Scientist: The target is an ArsR family transcriptional regulator from Leucobacter: MLTTSPRLDVMNRLGRAMADPTRSRILMTLLDGPAYPGALSRDLSLTRSNVSNHLTCLRDCGIVTAELEGRRTRYEIADPHLARALNALVDTTLSVDTDAPCIDPGCPVPGCCETGREQ

The starting minibinder is: SNEERKEAVIIGSMFLGDVNKSIEDYVEGIKEAAEYLKKKRKKGISKEMLKAFKEYFLENLELYAKENKLSKKDYNEIKKLIEKLFKEIFNQ

Folding the sequences together gives this model.
Amino acid sequence: MLTTSPRLDVMNRLGRAMADPTRSRILMTLLDGPAYPGALSRDLSLTRSNVSNHLTCLRDCGIVTAELEGRRTRYEIADPHLARALNALVDTTLSVDTDAPCIDPGCPVPGCCETGREQ
Amino acid sequence: SNEERKEAVIIGSMFLGDVNKSIEDYVEGIKEAAEYLKKKRKKGISKEMLKAFKEYFLENLELYAKENKLSKKDYNEIKKLIEKLFKEIFNQ
């Protein structure tokens, strides 16, 4: 059985998983139900190697599980509590002021400062 | 071992487990999986794990061939490709 991580480690693992745009697209698909790697590759226009690397990362971090089904492997979110938490996160509205000047050129949050209009 | 076989199926199905694939897409999946394994071989994947992957590729081909009613010619060509690619991987 996989061991649980300390609470800080859980937060950091989830943050890293969600920071990658491709991995986030895969996670959001899994929030809608179990998924198969072939379908993920087609539906998200990702190479099989890319999907494999992301799903392996998610599985090794304890975020998803894999179950064997004939020629395919079914992936799903590992824990119902995690699935509920992720659904709550994606239902959150973030009020982003796209007109506000972004004064920190070193901001590491993708899209936070980049969504402003060029004038 | 049983755990190696499970891992080979889990990883291999990411490349070969798609349904309703054309023969061309299936062959591309085999080639992509072989390239993936060549990279993992450089990182020290065991010969036992490579054998488990080969067994999975051949088993997957049997199922794919039945599902898609492959001709004997197409089946034999794909099997030959699998054997060739794994020979290359083992020789790294």

Colleague: All structures, and every verdict on whether binding rises, falls or holds, are computed rather than measured.

Scientist: What do the binder mutations V9P in helix 1 and G29V in helix 2 do?

Colleague: The starting design cannot be placed reliably on the target, so neither old residue has assignable contacts. The modelled interface is essentially unchanged. Placement remains uncertain, and the starting design stays as the baseline.

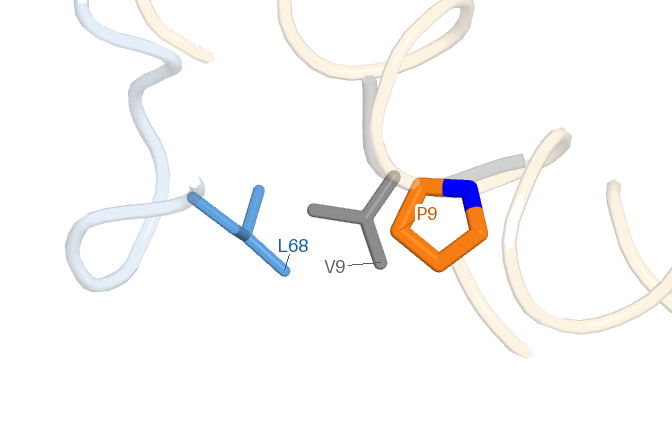
V9P is shown near target L68, with the old side chain gray, the new one orange and target residues blue. The close-ups each come from a single predicted structure, whose polar contacts are dashed; only those that persist from model to model count as bonds in the text.

Scientist: What about K6R in helix 1, I23V and Y36F in helix 2, and N60D in helix 3?

Colleague: From that same uncertain start, the modelled interface improves greatly, making this variant the baseline. Binder F36 rests against target S49, and D60 forms a salt bridge with target R71. R6 only grazes target A66 and L68, while V23 has no consistent partner. The aromatic packing and charge pairing plausibly settle the binder, though no mutation is isolated.

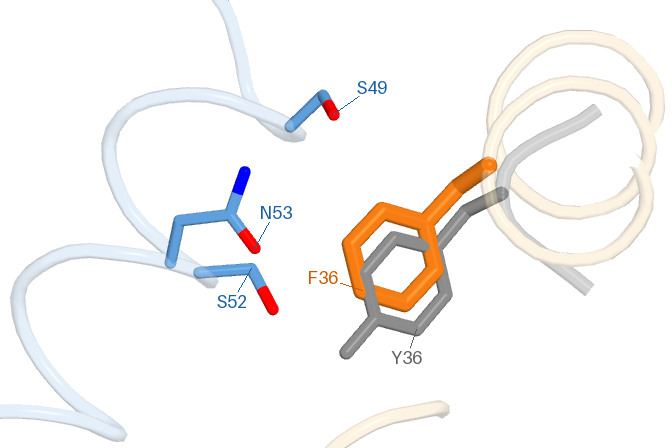
Y36F is shown with target S49, S52 and N53.

Scientist: How does a variant with V19T and D60E fare?

Colleague: V19, in the loop after helix 1, lies against target R72, and D60 pairs with target R71. The modelled interface deteriorates, so the baseline stays. E60 keeps the salt bridge, but T19 loses steady contact, and binder E67 replaces Y64 in packing against R71. Either the more polar loop residue or the longer acid could be responsible.

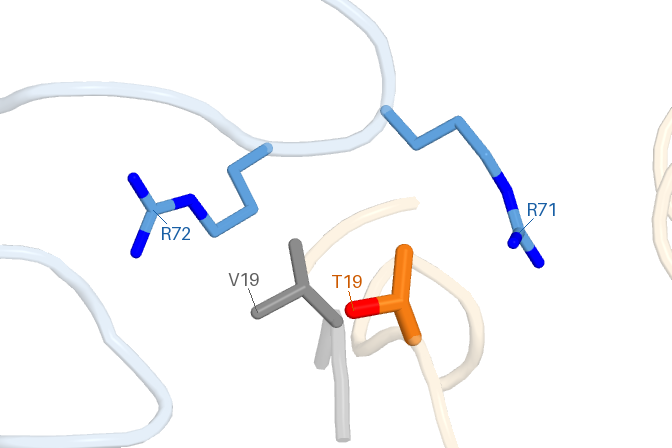
V19T is shown with target R71 and R72.

Scientist: And D18F in the loop, together with D60G?

Colleague: Both aspartates make salt bridges, D18 to target R42 and D60 to target R71. Here the modelled interface deteriorates sharply. F18 meets target G38, S41 and R48, but G60 hardly reaches R71, which also loses its contacts with binder L16 and Y64. New packing apparently cannot make up for removing acids from this arginine-rich surface.

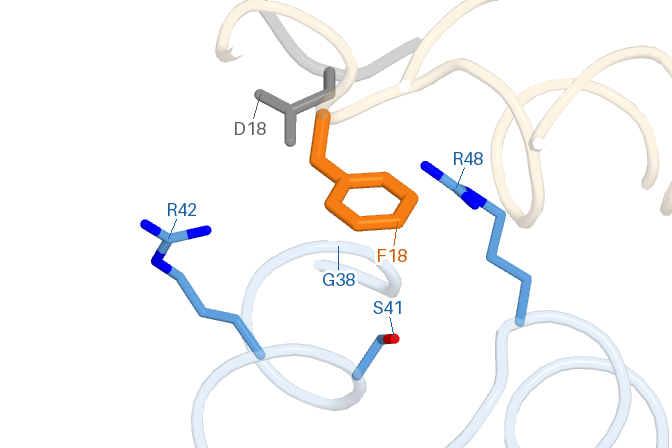
D18F is shown with target G38, S41, R42 and R48.

Scientist: What happens with R6K alone?

Colleague: R6 only brushes target A66 and L68. The modelled interface holds about level, and the baseline keeps arginine. K6 makes no lasting contact, and binder I10 comes off target L68. This reversal suggests that K6R contributes little to the earlier gain.

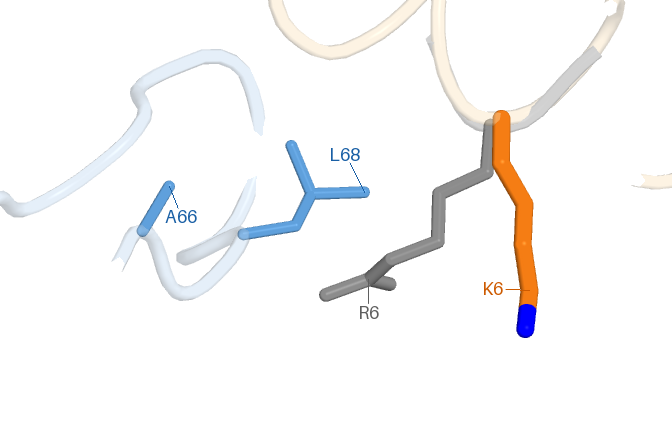
R6K is shown with target A66 and L68.

Scientist: What about V9A with D25E?

Colleague: V9 sits against target L68, while D25 in helix 2 skims target R48. The modelled interface improves, and both mutations join the baseline. A9 still meets L68, E25 has no stable contact, and binder R6 gains a hydrogen bond to the backbone of target A66. A smaller residue may let helix 1 seat better, although D25E could also contribute.

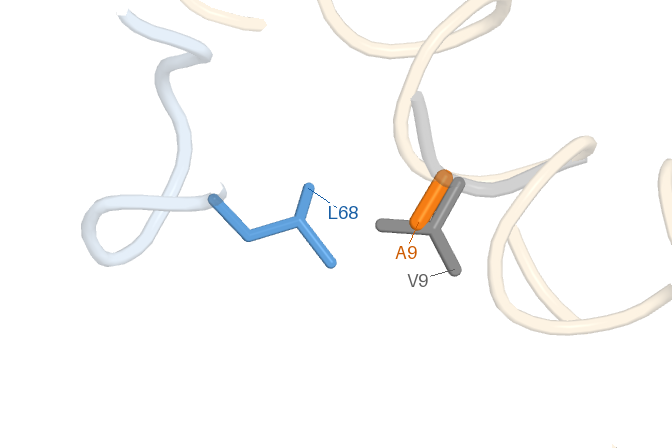
V9A is shown with target L68.

Scientist: Suppose R6A, V19A, F36D and L63T come together?

Colleague: On the target, R6 bonds to the A66 backbone, V19 touches R72, F36 covers S49 and S52, and L63 in helix 3 leans on R71. This variant's modelled interface deteriorates. Both alanines disengage, although D36 hydrogen-bonds to S49 and T63 still meets R71. Binder E67 also loses its salt bridge to R71. Reduced nonpolar contact is a plausible cause, but the effects cannot be separated.

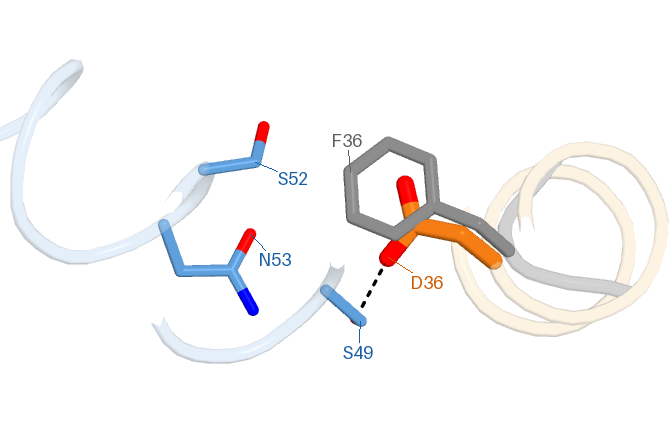
F36D is shown with target S49, S52 and N53.

Scientist: What comes of E7K, D18L, F36L and K40I?

Colleague: Binder E7 and D18 pair with target R59 and R42, respectively. F36 lies over target S49 and S52, and K40 in helix 2 hydrogen-bonds to target N53. The modelled interface deteriorates severely, and the binder no longer has a reliable placement. Removing acids and putting lysine opposite arginine probably undermines the charge match, though the helix 2 mutations may matter too.

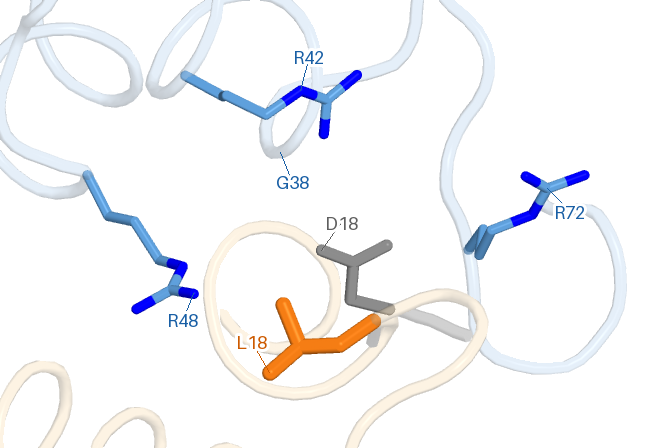
D18L is shown with target G38, R42, R48 and R72.

Scientist: And A9L by itself?

Colleague: A9 is in contact with target L68. With leucine, the modelled interface deteriorates, so alanine stays. L9 touches the same residue, so the contacts alone offer no explanation. Together with the V9A variant, it suggests that there is little room here.

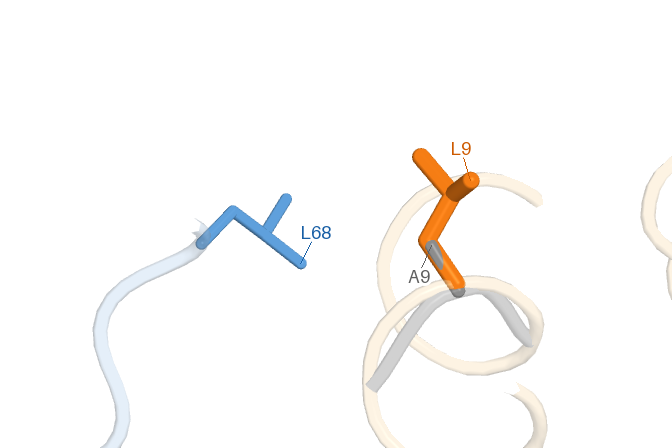
A9L is shown with target L68.

Scientist: What does M14I in helix 1 do?

Colleague: M14 reaches target P37, S52, L55 and Y75. The modelled interface improves, and I14 enters the baseline. It retains P37 and S52 and adds a backbone hydrogen bond to target R48, whose salt bridge switches from binder E32 to D18. Binder S13 stops packing against target R72. The shorter, branched side chain may seat the helix and loop more favorably, despite giving up L55 and Y75.

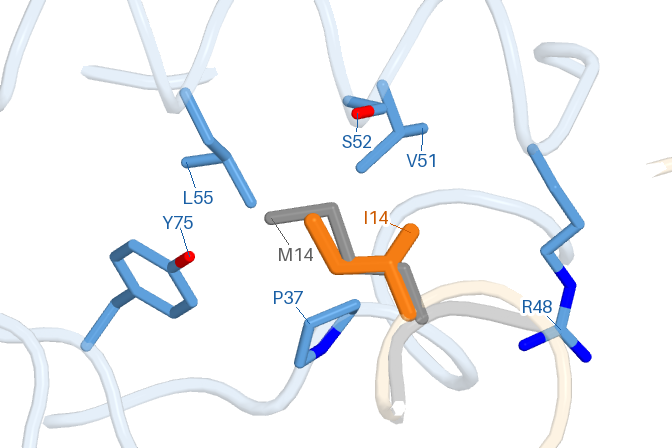
M14I is shown with target P37, R48, V51, S52, L55 and Y75.

Scientist: How about F15W, F36Y, L63N and E67N?

Colleague: Both phenylalanines cover target S49 and S52, with F15 also reaching target R48. L63 packs against target R71, and E67 pairs with its charge. The modelled interface deteriorates. The new aromatics keep those contacts, and Y36 adds hydrogen bonds to target S52 and N53, but both asparagines scarcely reach R71, and binder V19 leaves target R72. Loosening the hold on these arginines may outweigh the added bonds.

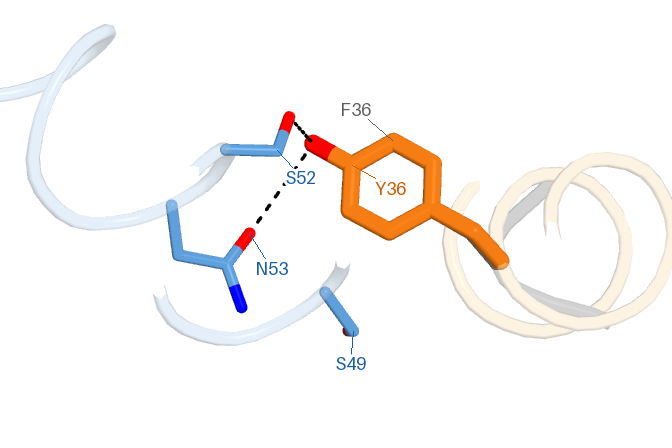
F36Y is shown with target S49, S52 and N53.

Scientist: What if E7L accompanies L63I?

Colleague: E7 in helix 1 makes a salt bridge with target R59, and L63 rests on target R71. There is a large deterioration in the modelled interface. I63 keeps its packing, but L7 hardly meets R59, binder R6 now lies near that like charge, and binder E67 loses its pairing with R71. Lost attraction and new repulsion probably both count.

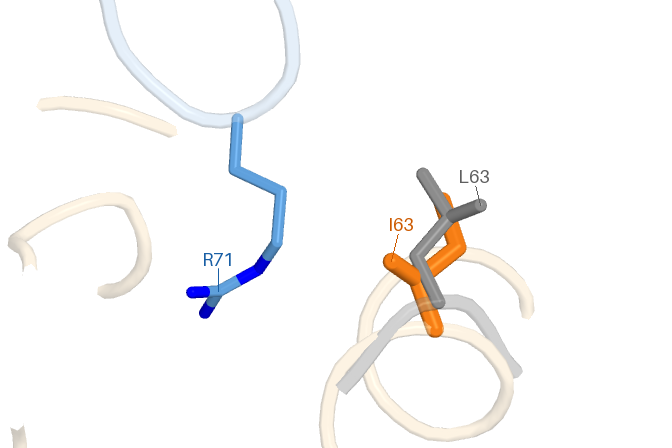
L63I is shown with target R71.

Scientist: And R6T on its own?

Colleague: R6 donates a hydrogen bond to the backbone of target A66. The modelled interface is much the same, and the baseline retains R6. T6 only grazes target L68, so that bond appears dispensable.

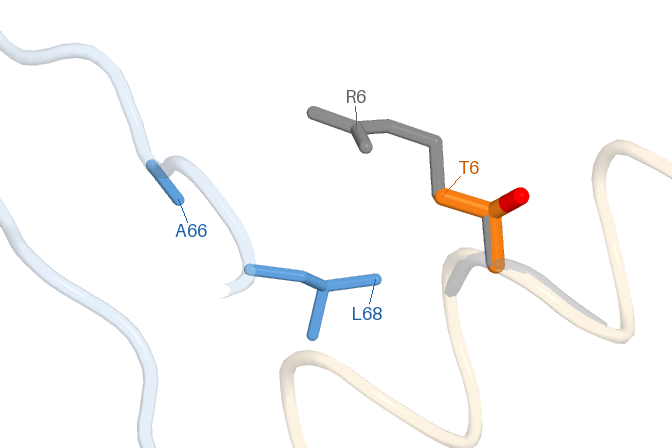
R6T is shown with target A66 and L68.

Scientist: What follows from I11E, L16A, E32G and D60E?

Colleague: I11 lightly touches target S52, T56 and R59, as E32 does target R48 and S49. Target R71 has a backbone hydrogen bond with binder L16 and a salt bridge with D60. The modelled interface deteriorates greatly. E11 bonds to T56 and E60 keeps the bridge, but A16 loses the backbone bond. Binder D18 and K40 also lose their links to target R42 and N53. Such scattered changes suggest that the binder shifts, with no single mutation clearly responsible.

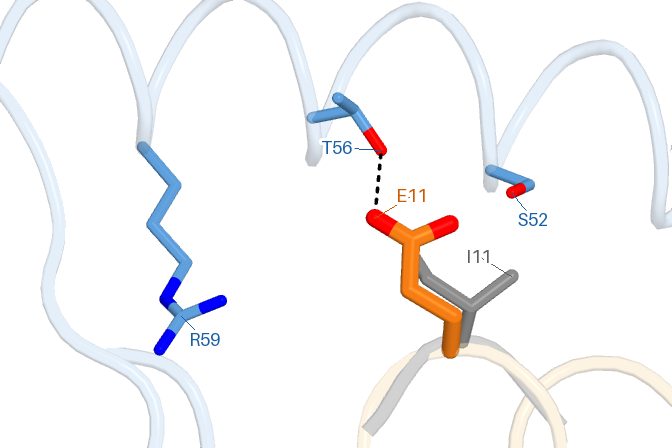
I11E is shown with target S52, T56 and R59.

Scientist: How does I10E with I14M turn out?

Colleague: I10 lies against target A66 and L68, while I14 meets target P37, S52 and R48. The modelled interface deteriorates steeply. E10 gains a salt bridge to target R59 and a hydrogen bond to target Y75, but leaves L68. M14 recovers its earlier packing without the R48 bond, and binder R6 and K40 lose their hydrogen bonds. Methionine is already the less favored choice, and a charge on the nonpolar patch may add to the cost.

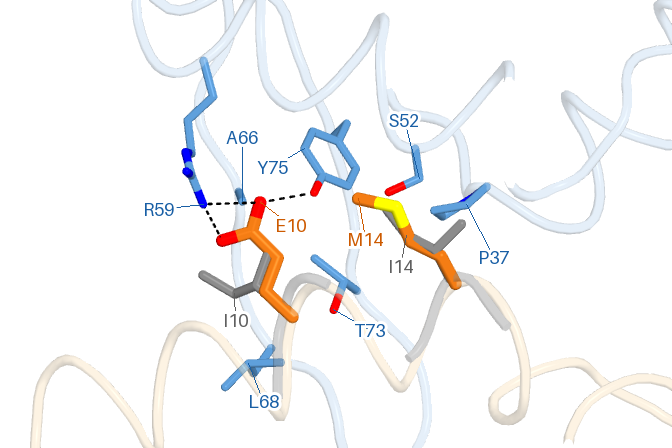
I14M and I10E are shown with target P37, S52, R59, A66, L68 and Y75.

Scientist: What about I14M with F15V, F36L and K40E?

Colleague: Binder I14, F15 and F36 together cover target P37, R48, S49 and S52, and K40 bonds to target N53. The modelled interface deteriorates by a wide margin. M14 keeps the backbone bond to R48 this time, but V15 only skims that residue, and L36 and E40 lose steady contact. Smaller side chains probably cannot replace the broad rings lying over this target helix, though the other mutations may share the cost.

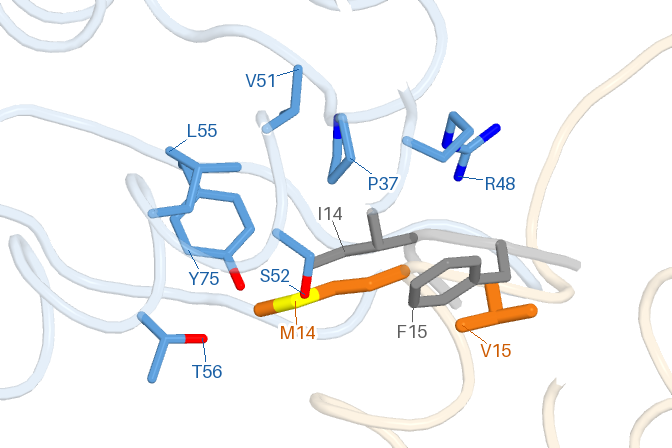
I14M and F15V are shown with target P37, R48, S52 and Y75.

Scientist: Which design is best overall?

Colleague: The baseline carrying K6R, V9A, M14I, I23V, D25E, Y36F and N60D, whose modelled interface is confidently placed and greatly improved over the start: SNEERREAAIIGSIFLGDVNKSVEEYVEGIKEAAEFLKKKRKKGISKEMLKAFKEYFLEDLELYAKENKLSKKDYNEIKKLIEKLFKEIFNQ

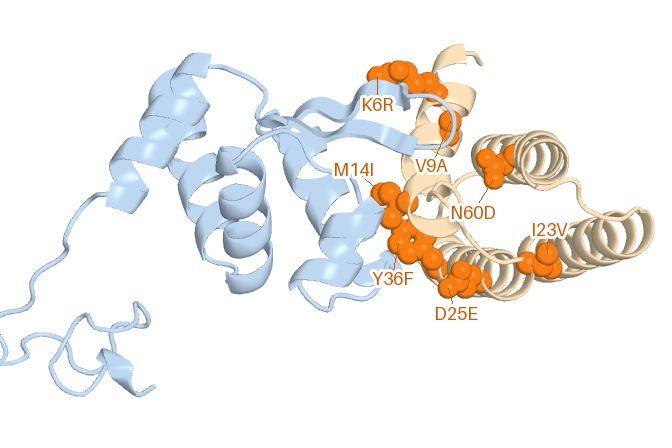
The whole complex is shown with the target pale blue, the binder pale orange and side chains that differ from the start as orange spheres.

Scientist: What does this target want from a binder?

Colleague: The predictions favor acids facing its arginines: binder E7 at target R59, D18 at target R42 and R48, and D60 and E67 at target R71. Binder L63 and Y64 also pack against R71, and L16 makes a backbone hydrogen bond with it.

They also favor well-fitted nonpolar residues: small A9 and hydrophobic I10 at target L68, branched I14 at target P37 and S52, V19 at target R72, and aromatic F15 and F36 over target S49 and S52. Binder S13 and K40 add hydrogen bonds to target T73 and N53, while position 6 tolerates lysine or threonine.

The predictions disfavor leucine at binder position 9 and methionine at 14. Evidence from combined mutations also argues against removing the interface acids, shrinking the aromatics or trading established packing for new polar bonds.